# Substitutions in a minibinder against a desulfoferrodoxin domain protein

A phenylalanine on a β-strand, set among mostly polar neighbours, marks the site on the target, a bacterial desulfoferrodoxin ferrous iron-binding domain-containing protein. A 92-residue minibinder meets it with strands and loops. All structures and binding outcomes here are computer predictions, based on a model's assessment of the interface rather than on measurement.

Target: MSISKNIKTEDTGMEKHVPFISAKECATCGELSVTIQVGQNVIHPSTVEHSIKTITLYGKTKEGALKQLTLFQLGDENTVARVRTSVIKGTFTELIATSYCNLHGLWEGSLKI

Starting binder: GLLRVLEINEREGQARVLFRDRNGRPYEFNVDSGRDFDTGAPVVIVTAPKKFEALDDLVRFFERAREVQFNQSRNYVTIRMPRREFMRLARQ

In silico complex, binder last:
Amino acid sequence: MSISKNIKTEDTGMEKHVPFISAKECATCGELSVTIQVGQNVIHPSTVEHSIKTITLYGKTKEGALKQLTLFQLGDENTVARVRTSVIKGTFTELIATSYCNLHGLWEGSLKI
Amino acid sequence: GLLRVLEINEREGQARVLFRDRNGRPYEFNVDSGRDFDTGAPVVIVTAPKKFEALDDLVRFFERAREVQFNQSRNYVTIRMPRREFMRLARQ
Repeated sequence: MSISKNIKTEDTGMEKHVPFISAKECATCGELSVTIQVGQNVIHPSTVEHSIKTITLYGKTKEGALKQLTLFQLGDENTVARVRTSVIKGTFTELIATSYCNLHGLWEGSLKI
Repeated sequence: GLLRVLEINEREGQARVLFRDRNGRPYEFNVDSGRDFDTGAPVVIVTAPKKFEALDDLVRFFERAREVQFNQSRNYVTIRMPRREFMRLARQ
């Protein structure tokens, strides 16, 4: 059994478990400022009983290689399902994120860059 | 043009749009309003199933928007852009 087959298939496009990636250039530093929010418009709850536990960010290179960039471990409560990091500009053609919900499992989303 | 706003429903944060593919075939669907994650500025969110017949035409059309970002999930492509860019493209 592979992880890819266990990523949720009940994606409705506006599902609040899918990680949504926003990437913006830093005008002064040559970096790509990356924000990942779970979900797209309505942010996922953050309670002890129901929360996003991890968000992992990967980059796909021009050659098709997949590189892990950052792993975020979130708290059960007192944190929101939105994380930020900086990525070196120019290396990647796609950013890919996974999110893991303690009740609803593993989800993924990507951004073309 | 290829994109026309038919109706705005401010209570639902949605608008009804008409999109025509390269062959002139019309498609009606809703788009959603949202906010930029960092600035809170208004954005428009277009969500299309990956099996949408005119997906390639839709993506190609919105590639003309400045600051547009294309997210994908398992079954959907999600296109996010500043509201002013969406409106610029819809007005021709």

Each design is built from and compared with the template, the best binder so far. Substitutions are always in the binder.

## D36W and Y76T

Binder Asp36 forms a salt bridge with target Lys24, and Tyr76 rests against the target's Asp11–Gly13 loop. Predicted binding is far weaker, with no reliable pose. Losing the charge pair may contribute, but neither substitution is tested alone.

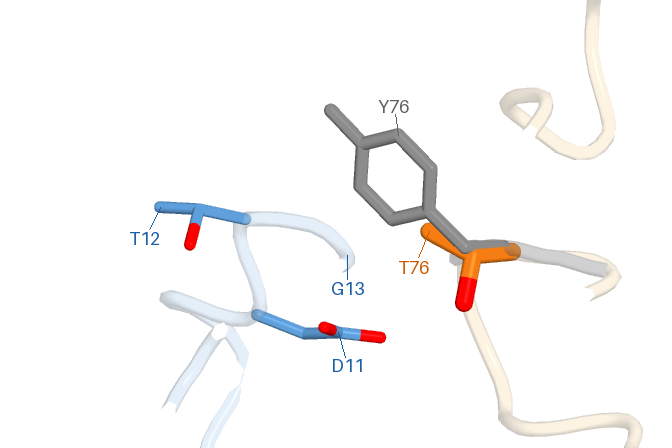
Y76T overlaid on the template pose, with the old side chain gray, the new one orange, and target Asp11, Thr12 and Gly13 blue. Here and below, any dashes link polar atoms that lie close in one sampled model; the text counts only contacts that most of the models share.

## F37V and Q72T

Binder Phe37 reaches from a loop to target Phe20, Ser22, Thr35 and Gln37, while Gln72 pairs backbones with target Ser110. The combination is predicted to be very harmful. The binder cannot be placed confidently, possibly because valine is too small to cover that patch.

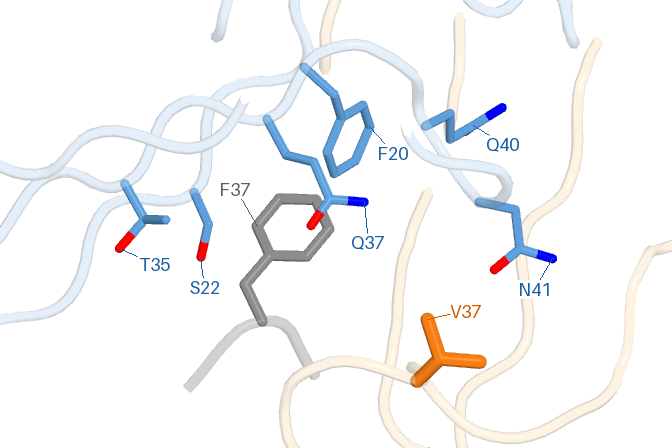
F37V overlaid on the template pose near target Phe20, Ser22, Thr35 and Gln37.

## F37Y and R74K

These substitutions add a hydroxyl to the ring beside target Phe20 and replace Arg74, whose backbone hydrogen-bonds to target Asp11. Predicted binding weakens sharply, and no dependable pose emerges. Although both changes are conservative, the patch may lack room for a hydroxyl.

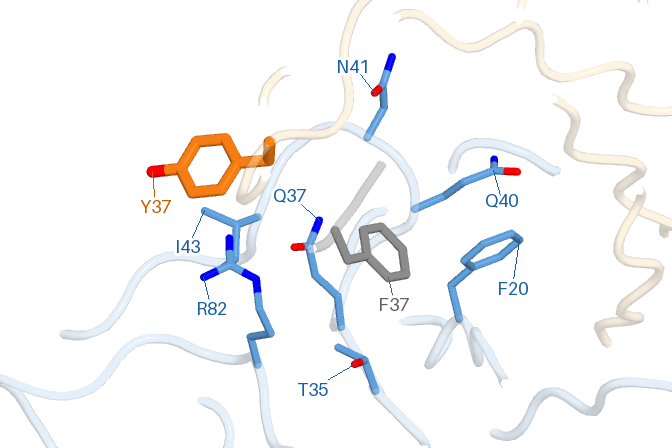
F37Y overlaid on the template pose near target Phe20, Thr35 and Gln37.

## G34F and N71D

Binder Gly34 grazes target Asn41; Asn71 contacts target Phe20 and hydrogen-bonds to the Ile21 backbone. The design has much weaker predicted binding and an uncertain pose. Aspartate lacks asparagine's hydrogen-bond donor, which could matter, as could the bulk at position 34.

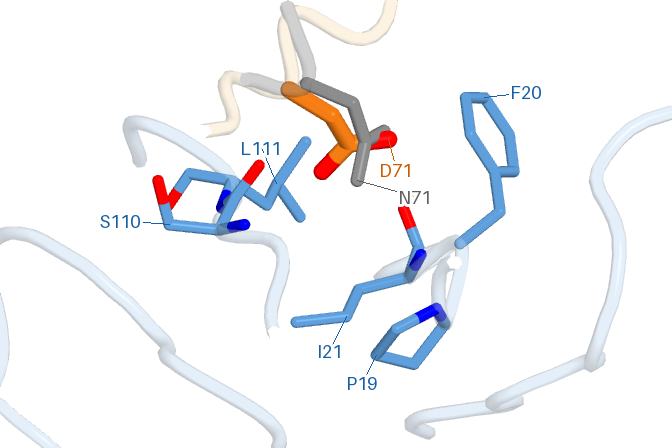
N71D overlaid on the template pose near target Phe20 and Ile21.

## Q72K and R80Y

Binder Gln72 pairs with target Ser110, and Arg80, on the next strand, touches target Phe20 and hydrogen-bonds to the Gln40 backbone. Replacing both is predicted to be very harmful. Without a trustworthy pose, the contacts offer no explanation.

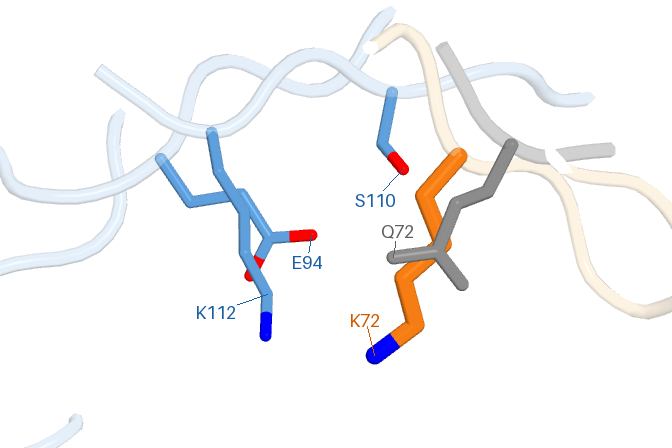
Q72K with target Glu94, Ser110 and Lys112.

## N71K and R80L

Binder Asn71 and Arg80 both touch target Phe20 and hydrogen-bond to the target backbone. Predicted binding is far weaker, leaving the binder's position unresolved. A long, charged lysine may fit poorly where the compact amide sits.

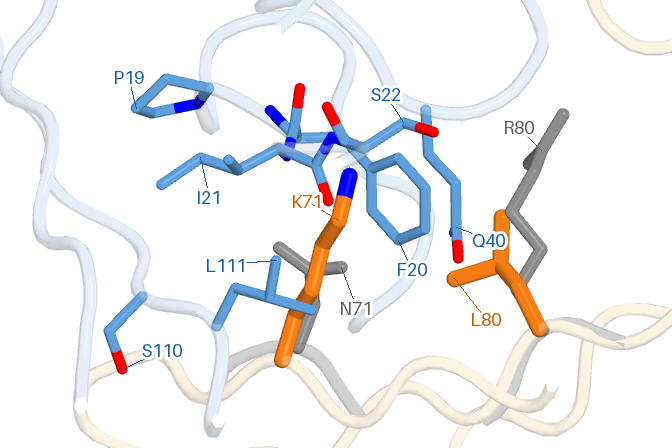
N71K and R80L overlaid on the template pose near target Phe20, Ile21 and Gln40.

## Q69S and Y76N

Binder Gln69 hydrogen-bonds to the backbone of target Ala23, while Tyr76 covers the target's Asp11 loop. Together the substitutions greatly weaken predicted binding. Ser69 only brushes target Phe20 and Leu111, and Asn76 makes no lasting contact, suggesting that these small polar residues give up interactions without replacing them.

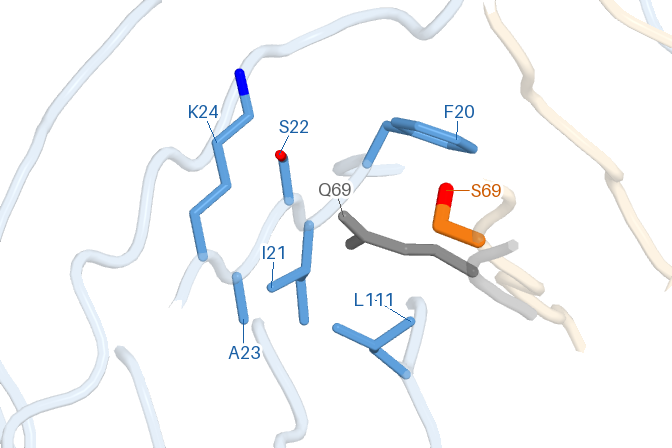
Q69S with target Phe20, Ala23 and Leu111.

## I45M and Q69N

Binder Ile45 lies against target Asn41, and Gln69 bonds to target Ala23. This pair is predicted to be harmful. Met45 touches target Gln40 and Asn41, while Asn69 contacts target Phe20 and bonds to the Ile21 backbone. Binder Phe37 loses its contact with target Ser22, so the new arrangement may disturb its packing.

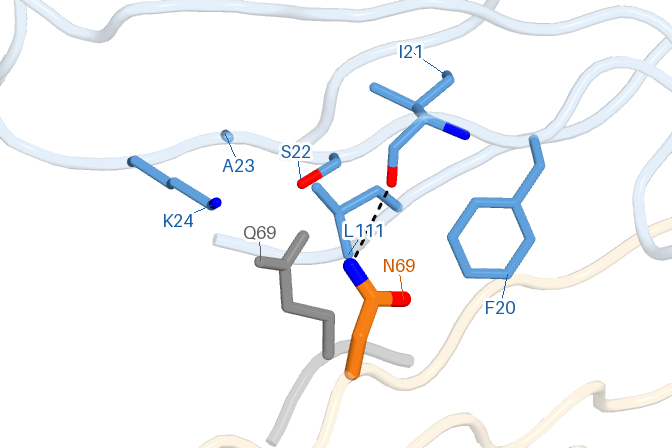
Q69N with target Phe20, Ile21 and Ala23.

## I45V and E63Y

Binder Ile45 touches target Asn41 from a strand, whereas Glu63, on a helix, has no persistent target contact. Predicted binding falls steeply, and no reliable pose remains. The contacts do not explain so large an effect.

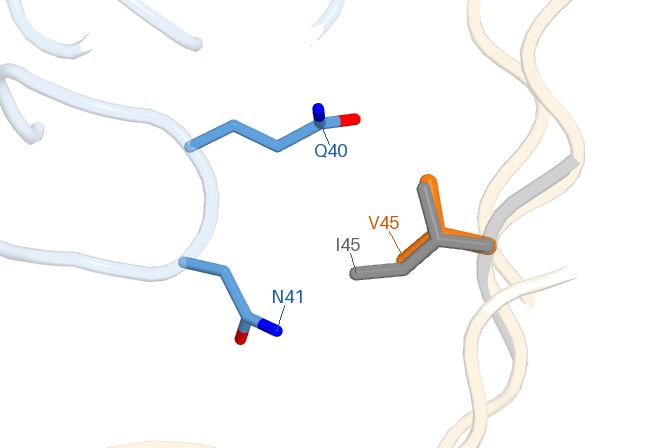
I45V overlaid on the template pose near target Gln40 and Asn41.

## N71F and S73N

Binder Asn71 bonds to target Ile21; Ser73, along the same strand, hydrogen-bonds to target Asp11 and touches Val18. The result is far weaker predicted binding, without a settled pose. Phenylalanine cannot make the amide's hydrogen bond, and both larger residues may crowd the interface.

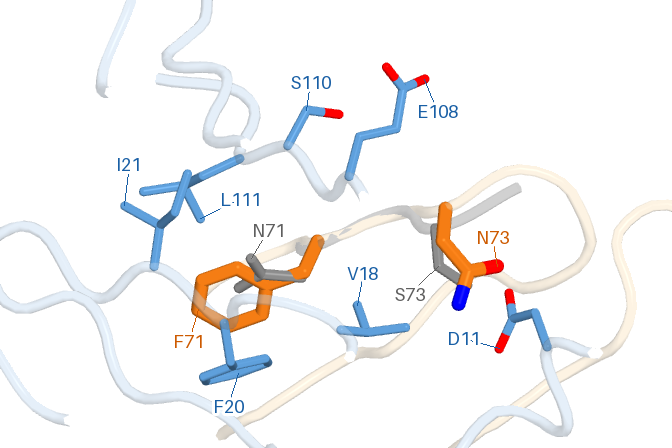
N71F and S73N overlaid on the template pose near target Asp11, Val18, Phe20 and Ile21.

## F37Y and R74A

Binder Phe37 covers the patch around target Phe20, and the Arg74 backbone bonds to target Asp11. These substitutions are predicted to be very harmful. The binder shifts, with Tyr37 retaining only target Gln37 and Ala74 meeting target Thr9. Poor accommodation of the hydroxyl is again plausible.

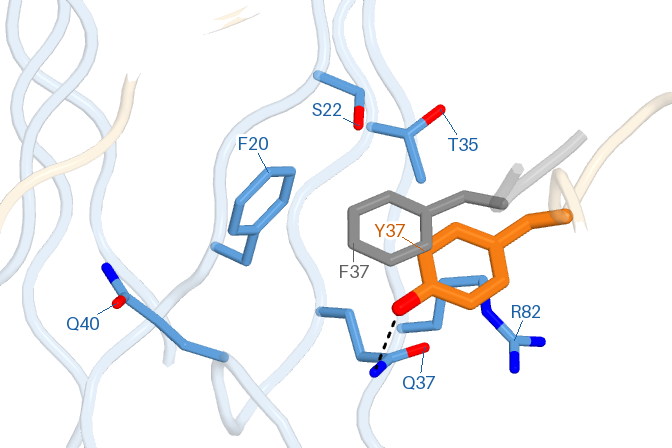
F37Y with target Phe20, Ser22, Thr35 and Gln37.

## F37E and Q72S

Glutamate replaces the ring beside target Phe20, and serine replaces the backbone partner of target Ser110. Predicted binding is much weaker. In a shifted pose, Ser72 keeps its backbone bond, but Glu37 lies against target Arg82 and binder Arg80 loses its bond to target Gln40. Lost aromatic packing seems the likelier cause.

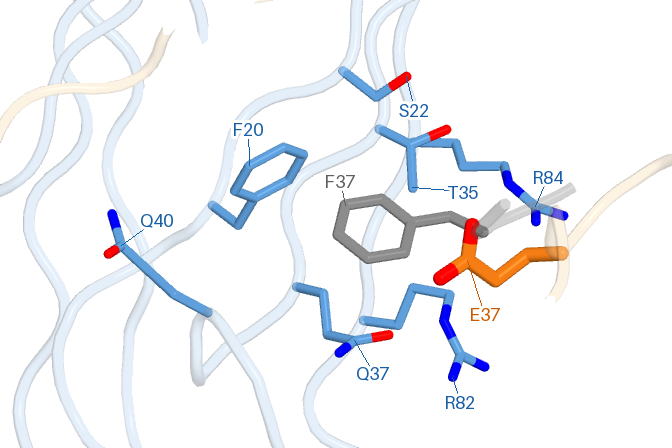
F37E with target Phe20, Arg82 and Arg84.

## F70R and Y76A

Binder Phe70 skims target Ser110–Lys112, and Tyr76 covers target Asp11–Gly13. The pair is predicted to be harmless but brings no clear gain, so the template stays. Arg70 remains peripheral, Ala76 still touches target Asp11, and binder Asn75 gains a hydrogen bond to target Thr9. Neither ring appears essential here.

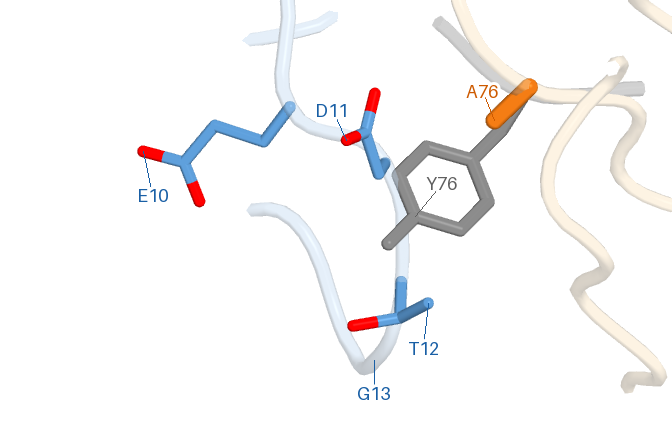
Y76A with target Glu10, Asp11, Thr12 and Gly13.

## Q69L and R80V

Binder Gln69 and Arg80 hydrogen-bond to the target backbone at Ala23 and Gln40, with Arg80 also touching target Phe20. Predicted binding is stronger, and this design becomes the template. Leu69 nestles against target Ser22 and Leu111, and Val80 against target Gln40, which binder Thr78 releases. Binder Phe37 gains a backbone bond to target Arg82, and Asp38 reaches target Thr35. Nonpolar packing may outweigh the lost hydrogen bonds, although neither substitution can be credited alone.

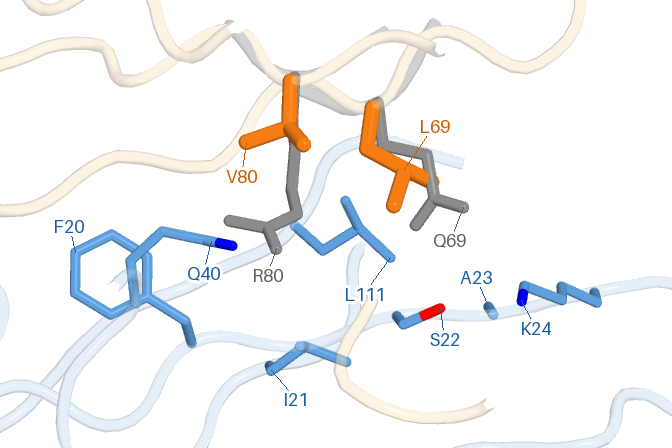
Q69L and R80V with target Phe20, Ser22, Gln40 and Leu111.

## F37N and F70I

In the new template, binder Phe37 also reaches target Gln40, and Phe70 pairs backbones with target Lys112. Changing both is predicted to be very harmful, and the pose becomes uncertain. Asparagine probably cannot reproduce the packing of the ring at position 37.

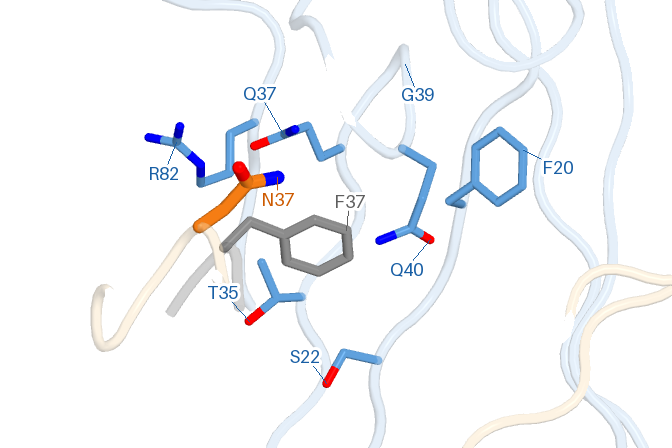
F37N overlaid on the template pose near target Phe20, Thr35, Gln37 and Gln40.

## T39D and R74G

Both positions lie in binder loops: Thr39 grazes target Lys24, and Arg74 now hydrogen-bonds to the backbone of target Ile7. The substitutions are predicted to be helpful, and both are kept. Asp39 has no stable target contact, and Gly74 lightly touches target Thr9 and Glu10. Binder Ser73 gains a bond to the backbone of target Glu108, while the recently gained Arg82 bond and Thr35 packing disappear. Glycine may let its loop settle more favorably, but its effect is not isolated.

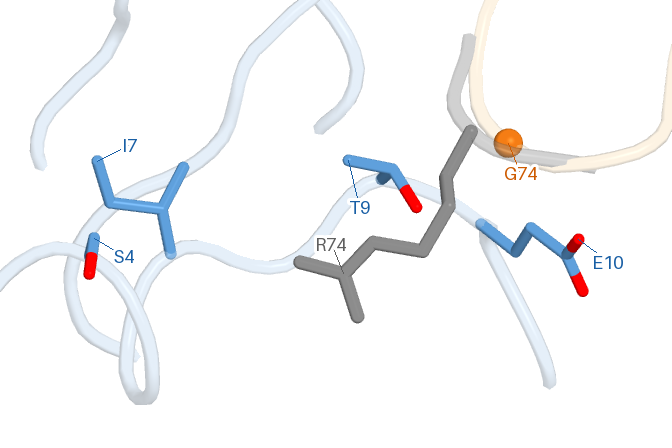
R74G with target Ser4, Ile7, Thr9 and Glu10.

## Q69L, R80V, T39D and R74G together

The best design carries these four substitutions, with stronger predicted binding than the starting binder and a confidently modelled interface.

Final binder: GLLRVLEINEREGQARVLFRDRNGRPYEFNVDSGRDFDDGAPVVIVTAPKKFEALDDLVRFFERAREVLFNQSGNYVTIVMPRREFMRLARQ

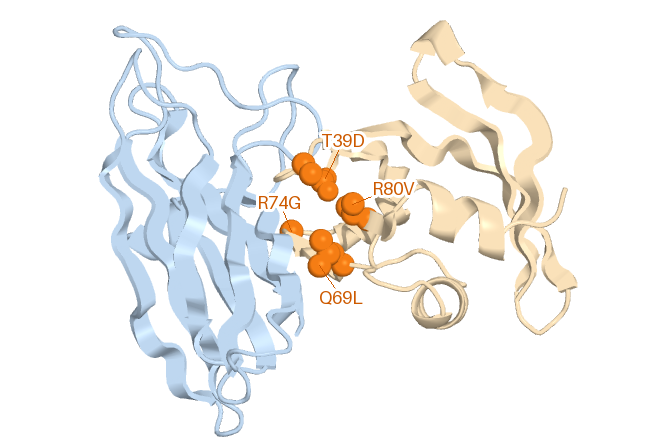
The final complex, with the target pale blue, the binder pale orange and the substituted side chains as orange spheres.

The predictions favor a binder that surrounds target Phe20, with phenylalanine at position 37 and asparagine at 71, whose amide bonds to the target Ile21 backbone. The favored interface also pairs the backbone of binder positions 70 and 72 with target Lys112 and Ser110, and sets Asp36 and Asp38 against the basic patch of target Lys24 and Arg84. Leucine at 69 with valine at 80 is preferred, as is aspartate at 39 with glycine at 74.

Choices to avoid include smaller or more polar residues at 37, charged or bulky ones at 71, and short polar ones at 69. Because every substitution comes with a partner, these preferences for individual positions remain inferences.